Reading the interface of a minibinder against a TetR/AcrR family regulator

The starting design is an 81-residue minibinder that sits with its second and third helices against a TetR/AcrR family transcriptional regulator from Actinomycetes. All structures and binding changes described here are computed predictions, not experimental observations.

Target sequence: MVSAARSSATVTAGQPTQGRRIRGLDADQRRLQRRDHLLDAATALFAERGYHNTAIEQICQNAFVGTKAFYELFENKEALYIALLAQVSEQIEARVVAELAVAPDDEADAVTSVISAFAHALVDDPRVARVTFGEAAGISPAVERQRRKNRRWAAAFLQQLWRQYDADSTTTDYRALAIATIGGMFELVADWLQPDGNSSTVEGLVDDLTTFAATVRRGIADADTR

Starting design: SVEPVTDEEVREIISEANELIRETESEENRIQLRRFKRAFLFFQKLFQSTPEDDVDLRETAERMHRLLYDALRDLIRRLRQ

Folding the sequences together gives this model.
């Protein structure tokens, strides 16, 4: 009986598929993937070592991205950090949008639900919180413009959340209160991140943030009924 | 850049959502539709209240308004299947 001839183990690795014939789309996909890898590596390294103590080469090494590819995506480390701050804002936006779409009908419960989702988005990943709200000596004007942009969006969102439940008779401009409330919430996060600081859990911080915003809302509502 | 949701698109999707809210037998689906409609209208008002000269905030508001439009439209389509 003739034994079956052992077929060559020629693996067809890299056998073409229908998608491979469009070089530009494959290149665009790899560009987005490298961008995401760089942002993830930067989050980890900035949270661990600080912005100033992290070199571009370390970020590239941890992201498995060549230094040349880095400079195709970002002019410098500052541009990467600004992109990271923008990404954090977009993640927060997505989280609060999703929560708003499922929030309870009752105003107090809905405001609490949305603010809790906002607080969780700020602090559920302590590395993201540290990068976003931790101390950053030598902050540049460009970084501060991005931080201001993020705060302004958050304040505008909060003002609209309060107005969602207002009676039609309100003429009160909530802008200053919303700015102050967002500023206070961000300061609570920054304080929580201090090395000798608060031993409270993420849940304790979320409760504090939520309670603060709800207290301000109740004060607005009481003033409107007077 | 994302295209703003048009006034015609707003009227049409609110009409479709209201029709489906009346027609659906599922209380759970009715609640979901009402909440998505509320979220969509939230961002419509946010966009309308954003000053034209605040380019960054307007772009963000436009993006969120379109996102909720698409989400509500996708929900309507799913519930009609």
């Amino acid at each position: 009986m003739v034994s079956a001839a052992r077929s060559s183990a020629t693996v067809t690795a890299g056998q073409p598929t229908q998608g491979r014939r469009i070089r530009g789309l494959d290149a665009d996909q790899r560009r987005l993937q490298r961008r995401d890898h760089l942002l993830d590596a930067a989050t980890a390294l900035f949270a661990e070592r600080g912005y100033h103590n992290t070199a571009i080469e370390q970020i590239c090494q941890n992201a498995f991205v060549g230094t040349k590819a880095f400079y195709e995506l970002f002019e410098n480390k500052e541009a990467l950090y600004i992109a990271l701050l923008a990404q954090v804002s977009e993640q927060i936006e997505a989280r609060v949008v999703a929560e708003l779409a499922v929030a309870p009908d009752d105003e107090a419960d809905a405001v609490t639900s949305v603010i809790s989702a906002f607080a969780h988005a700020l602090v559920d990943d302590p590395r993201v919180a540290r990068v976003t709200f931790g101390e950053a000596a030598g902050i540049s004007p460009a970084v501060e413009r991005q931080r201001r942009k993020n705060r302004r969006w958050a304040a505008a969102f909060l003002q609209q959340l309060w107005r969602q439940y207002d009676a039609d008779s309100t003429t009160t401009d909530y802008r200053a209160l919303a700015i102050a409330t967002i500023g206070g919430m961000f300061e609570l996060v920054a304080d929580w991140l201090q090395p000798d600081g608060n031993s409270s859990t993420v849940e304790g911080l979320v409760d504090d943030l939520t309670t603060f915003a709800a207290t301000v809302r109740r004060g607005i509502a009481d003033a409107d009924t007077r | 850049s994302v295209e703003p949701v048009t006034d015609e698109e707003v009227r049409e999707i609110i009409s479709e959502a209201n029709e489906l809210i009346r027609e659906t037998e599922s209380e759970e689906n009715r609640i979901q539709l009402r909440r998505f409609k509320r979220a969509f209208l939230f961002f419509q008002k946010l966009f309308q209240s954003t000053p034209e000269d605040d380019v960054d905030l307007r772009e963000t508001a436009e993006r969120m308004h379109r996102l909720l439009y698409d989400a509500l439209r996708d929900l309507i389509r799913r519930l009609r299947q």

On the binder's helix 2, R35 and R38 reach the target loop A103 to D105, while F36, A39, F42, F43 and L46 cover a largely nonpolar target surface that includes V97, L100, A101 and F157. Helix 3 lays L57 and T60 against target W153, and M64 and L68 against target V97. Binder D54, D56 and R63 form salt bridges with target R152, K149 and E93, respectively. Each mutant makes one replacement in the parent, the best design so far, and is compared with it.

1. How would you categorise F36H, in helix 2: affinity-enhancing, affinity-reducing or affinity-neutral? Result: predicted to be affinity-enhancing. Phenylalanine rests against target A101. Histidine keeps that contact and adds a hydrogen bond to the A101 backbone, so a ring with a polar nitrogen seems to suit this spot. Binder R35 also gains contact with target P104, and binder M64 with target W153. This mutant becomes the parent.

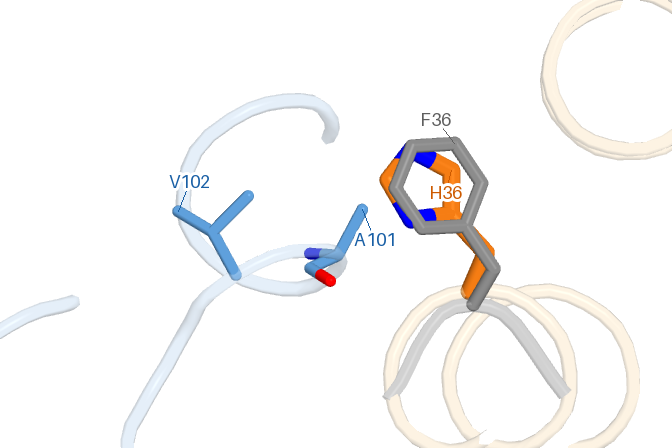
F36H beside target A101 and V102, with the old side chain in gray, the new one in orange and target residues in blue. Here and below, any dashes link polar atoms that lie close in one sampled model; the description keeps to bonds found in a majority of the models.

2. Say we put R63S into helix 3. Gain, loss or no real change in binding? Result: a predicted loss. Serine is short and uncharged, so the salt bridge to target E93 disappears, leaving only glancing contact with target M1 and V2. The missing charge pair is a likely cause, though binder H36 also loses its hydrogen bond and binder M64 leaves target W153. The parent keeps R63.

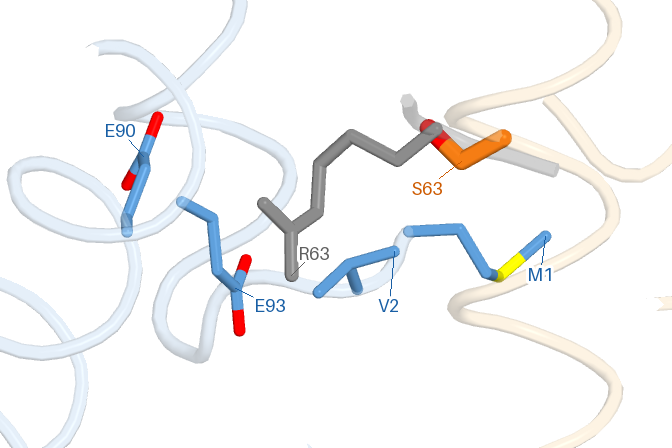
R63S with target M1, V2, E90 and E93.

3. Would F42W, in helix 2, be a gain or a loss for binding? Result: a computed loss. Phenylalanine nestles among target L100, F157, Q160, L161 and Q164. Tryptophan adds a hydrogen bond to Q164 but gives up F157 and Q160, and binder R35, H36 and R38 each shed some contact. The larger ring probably fits less well and disturbs its neighbours. F42 stays.

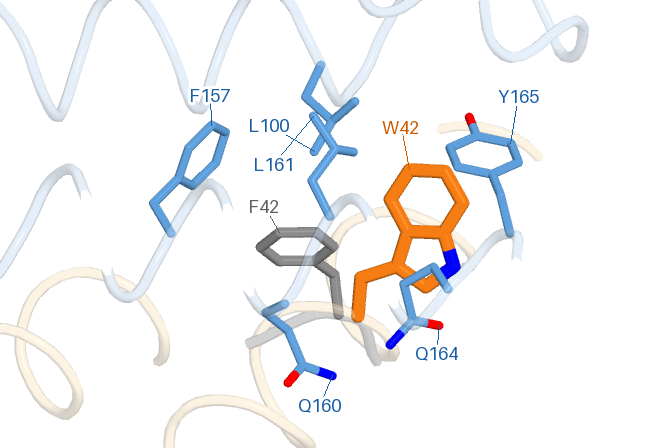
F42W among target L100, F157, Q160, L161, Q164 and Y165.

4. Can the T60F mutant, altered in helix 3, out-bind the parent? Result: no, it is predicted to tie. Phenylalanine keeps threonine's contact with target W153 and also reaches target E93. However, binder M64 parts from W153, and binder R35 and R38 lose contact with target P104 and Q164, respectively. These changes may cancel out, and T60 is retained.

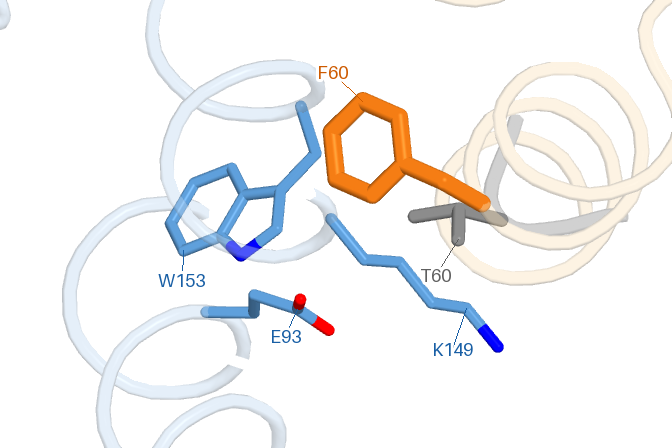
T60F near target E93, K149 and W153.

5. What consequence would you predict for target engagement from L57K, in helix 3? Result: probably weaker engagement. Leucine lies against target W153 and A156. Lysine keeps W153 and pairs with target E93, but leaves A156. The salt bridge from binder D54 to target R152 also goes, as do the hydrogen bond from binder H36 and the packing of binder D56 against target K149. A new charge pair apparently cannot repay the disruption of this nonpolar patch. L57 remains.

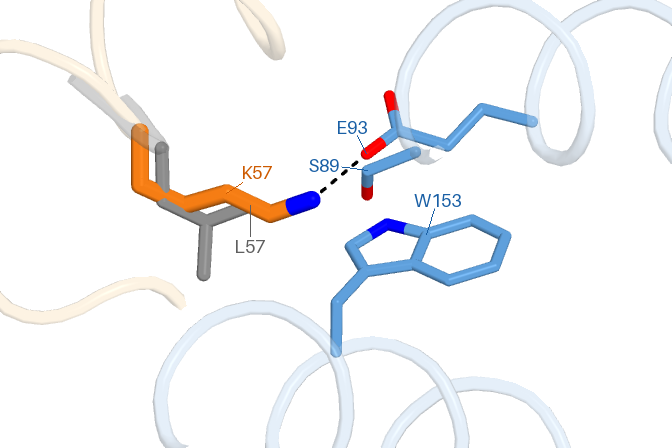
L57K with target S89, E93 and W153, the old binder superimposed on the new pose.

6. What happens to binding when the binder carries F47L in helix 2? Result: binding is predicted to improve. Neither side chain makes lasting contact with the target, and binder H36 even loses its hydrogen bond to target A101, so the contacts do not explain the outcome. Leucine might sit better within the binder's own fold. F47L is carried forward.

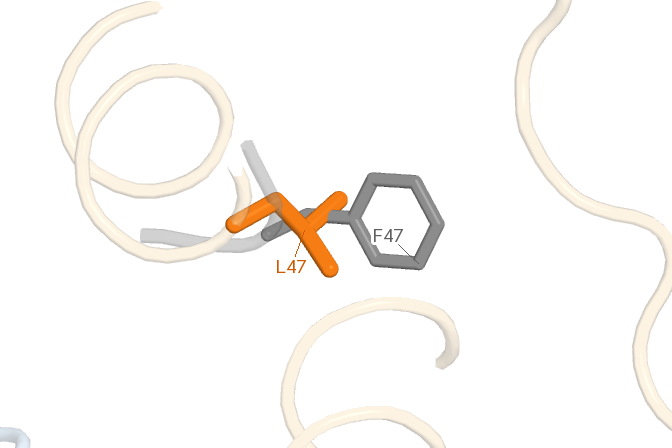
F47L, with no target residue near enough to be drawn.

7. Is A39I, in helix 2, affinity-enhancing, affinity-reducing or affinity-neutral? Result: strongly affinity-reducing in the prediction. Alanine's methyl group sits against target L100 and A101. With isoleucine, the binder cannot be placed reliably on the target, so there are no new contacts to read. The likely explanation is that the helices approach too closely here to admit a branched side chain. The parent keeps A39.

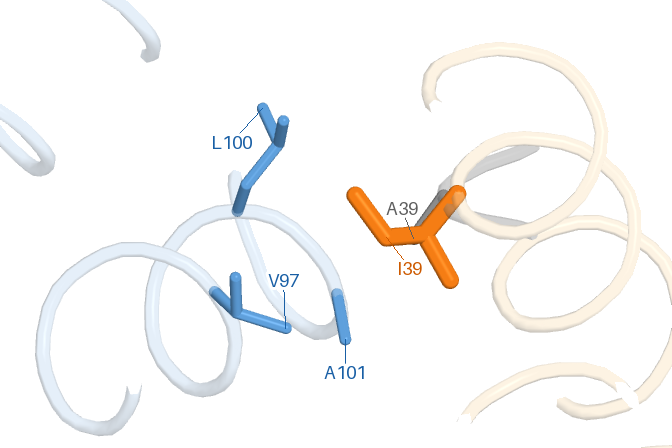
A39I with target V97, L100 and A101.

8. Say we build A71L into helix 3. Gain, loss or no real change in binding? Result: a predicted gain. This alanine has no consistent contact with the target, whereas leucine just reaches target A98. Unlike binder position 39, this site seems to have room for more nonpolar bulk, although so light a touch may not be the whole explanation. A71L joins the parent.

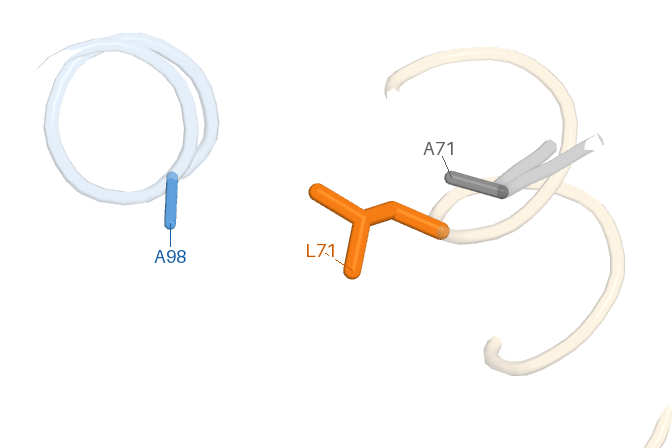
A71L beside target A98.

9. Would S49Q, in helix 2, be a gain or a loss for binding? Result: neither one, as modelled. Serine grazes target Q160 and R163, and the longer glutamine forms a hydrogen bond to R163. Such a bond may bring little because both partners could otherwise bond with water. S49 stays.

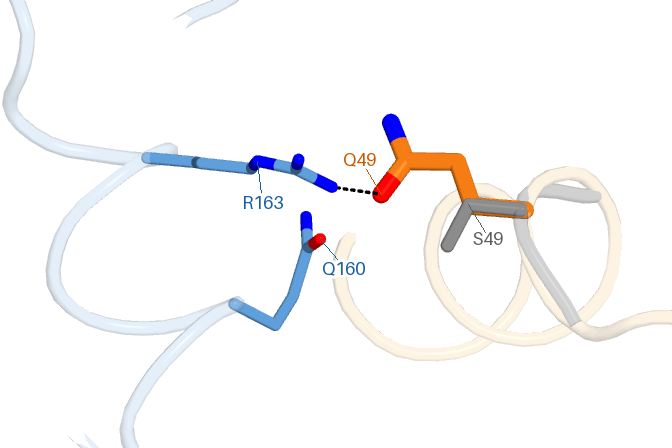
S49Q near target Q160 and R163.

10. Can the R63Y mutant, altered in helix 3, out-bind the parent? Result: no, it is expected to fall short. Tyrosine gives up the salt bridge to target E93 and only brushes target S3 and R6, while binder L67 loses contact with target V97. Since small serine and large tyrosine both fare worse, arginine's positive charge probably matters more than its bulk. R63 is retained.

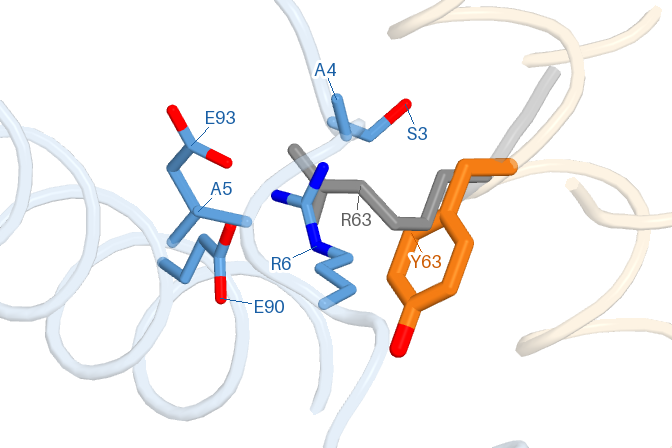
R63Y with target S3, R6, E90 and E93.

11. What do you predict R35L, in helix 2, does to target engagement? Result: much weaker engagement is predicted. Arginine lies along target A103 and P104, donates a hydrogen bond to the A103 backbone and forms a salt bridge with target D105. Leucine's side chain can make neither polar interaction, and merely skims target A101, V102, A103 and D105. The binder appears to lose an anchor on this loop. R35 remains.

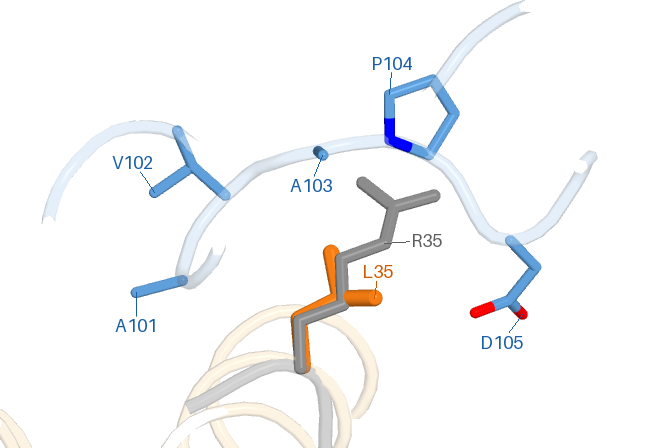
R35L alongside target A101 through D105.

12. What happens to binding when helix 3 carries L68A? Result: predicted binding improves greatly. Leucine presses against target V97, which alanine hardly reaches. Binder L71 now settles onto V97 and binder T60 meets target E93, while binder F43 and L46 lose contact with target W153. Removing bulk plausibly lets helix 3 seat better, with L71 taking over at V97. Whether the benefit needs L71 is untested. This mutant becomes the parent.

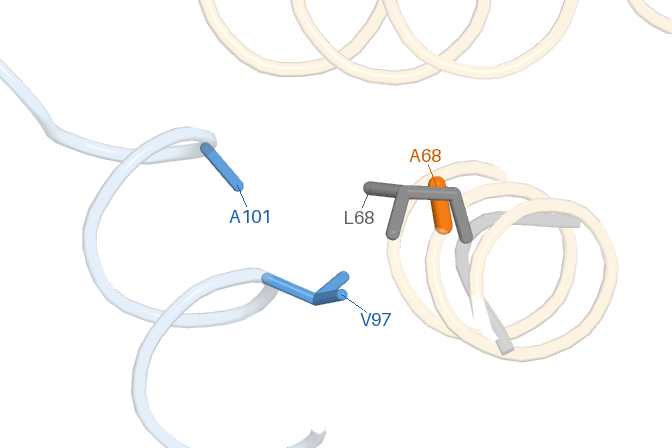
L68A near target V97 and A101.

13. Where does M64T, in helix 3, belong: affinity-enhancing, affinity-reducing or affinity-neutral? Result: computed to be affinity-neutral. Threonine touches target E93, V97 and W153, just as methionine does, which may explain the tie. Elsewhere, binder L46 trades target A156 for F157, and the salt bridge to target K149 passes from binder D56 to binder E59. M64 stays.

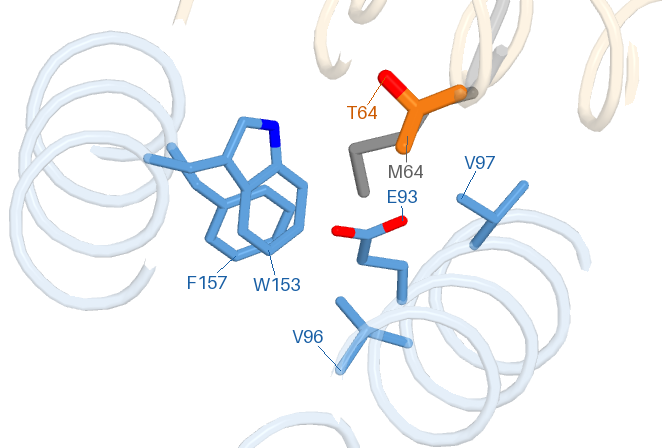
M64T among target E93, V96, V97, W153 and F157.

14. Say we introduce T60H into helix 3. Gain, loss or no real change in binding? Result: no real change is predicted. Histidine keeps threonine's contacts with target E93 and W153 and adds a hydrogen bond to E93. Together with T60F, this suggests a tolerant position where extra contact earns little. The parent keeps T60.

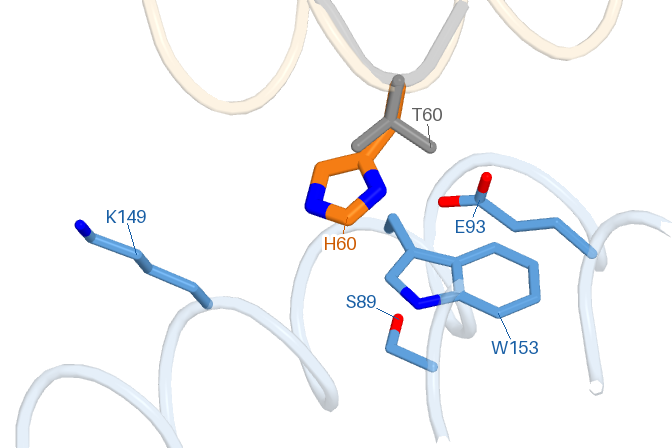
T60H with target S89, E93, K149 and W153.

15. Would D56E, in helix 3, be a gain or a loss for binding? Result: neither one, by prediction. Aspartate both touches target K149 and forms a salt bridge with it. Glutamate, one carbon longer, keeps the touch and the negative charge but not the bridge, so that particular pairing probably contributes little. D56 is retained.

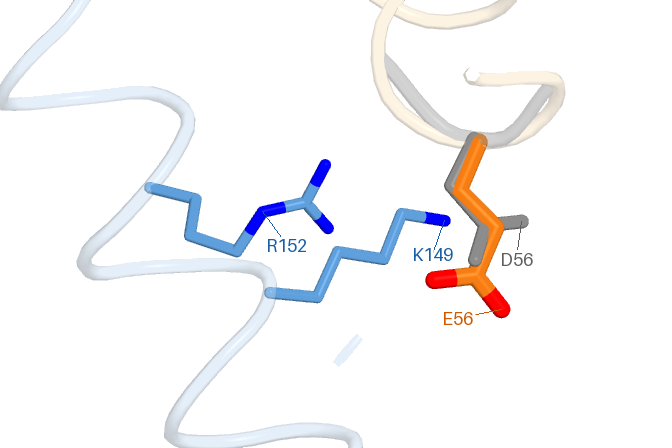
D56E near target K149 and R152.

The best design of the series is mutant 12, which carries F36H, F47L, L68A and A71L. It is predicted to bind far better than the starting design, and its interface is modelled with confidence.

Final design: SVEPVTDEEVREIISEANELIRETESEENRIQLRRHKRAFLFFQKLLQSTPEDDVDLRETAERMHRLAYDLLRDLIRRLRQ

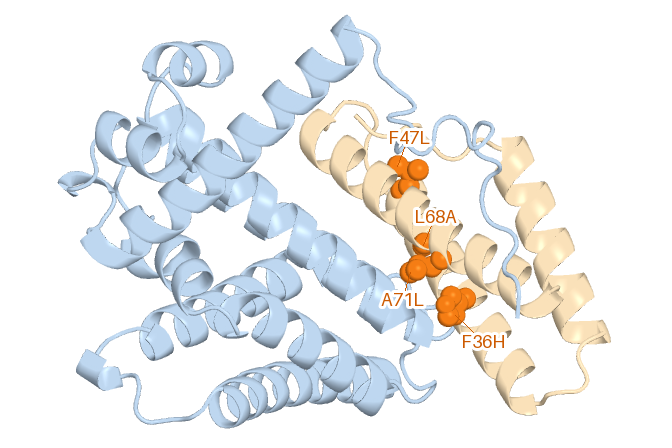
The whole final complex, with the target in pale blue, the binder in pale orange and side chains that differ from the start as orange spheres.

The predictions favor a binder with a closely fitted nonpolar centre flanked by positive charges. Arginine is preferred at binder position 35, where it joins R38 in holding the target's loop backbone and D105, and at position 63, opposite target E93. Between them, the binder does best with tiny alanine at 39 against target L100 and A101, phenylalanine at 42 beside target F157 and L161, and leucine at 57 on target W153 and A156. Near target V97 and A98, the favored pairing is a small side chain at binder position 68 with leucine at 71. Histidine suits binder position 36, next to the backbone of target A101, and leucine is preferred at 47, away from the interface.

The predictions argue against adding bulk at binder positions 39 and 42, keeping leucine at 68 alongside L71, placing lysine at 57, or removing the charge at 35 or 63. Binder positions 49, 56, 60 and 64 tolerate the replacements tried, and an added hydrogen bond or salt bridge is no guarantee of stronger predicted binding.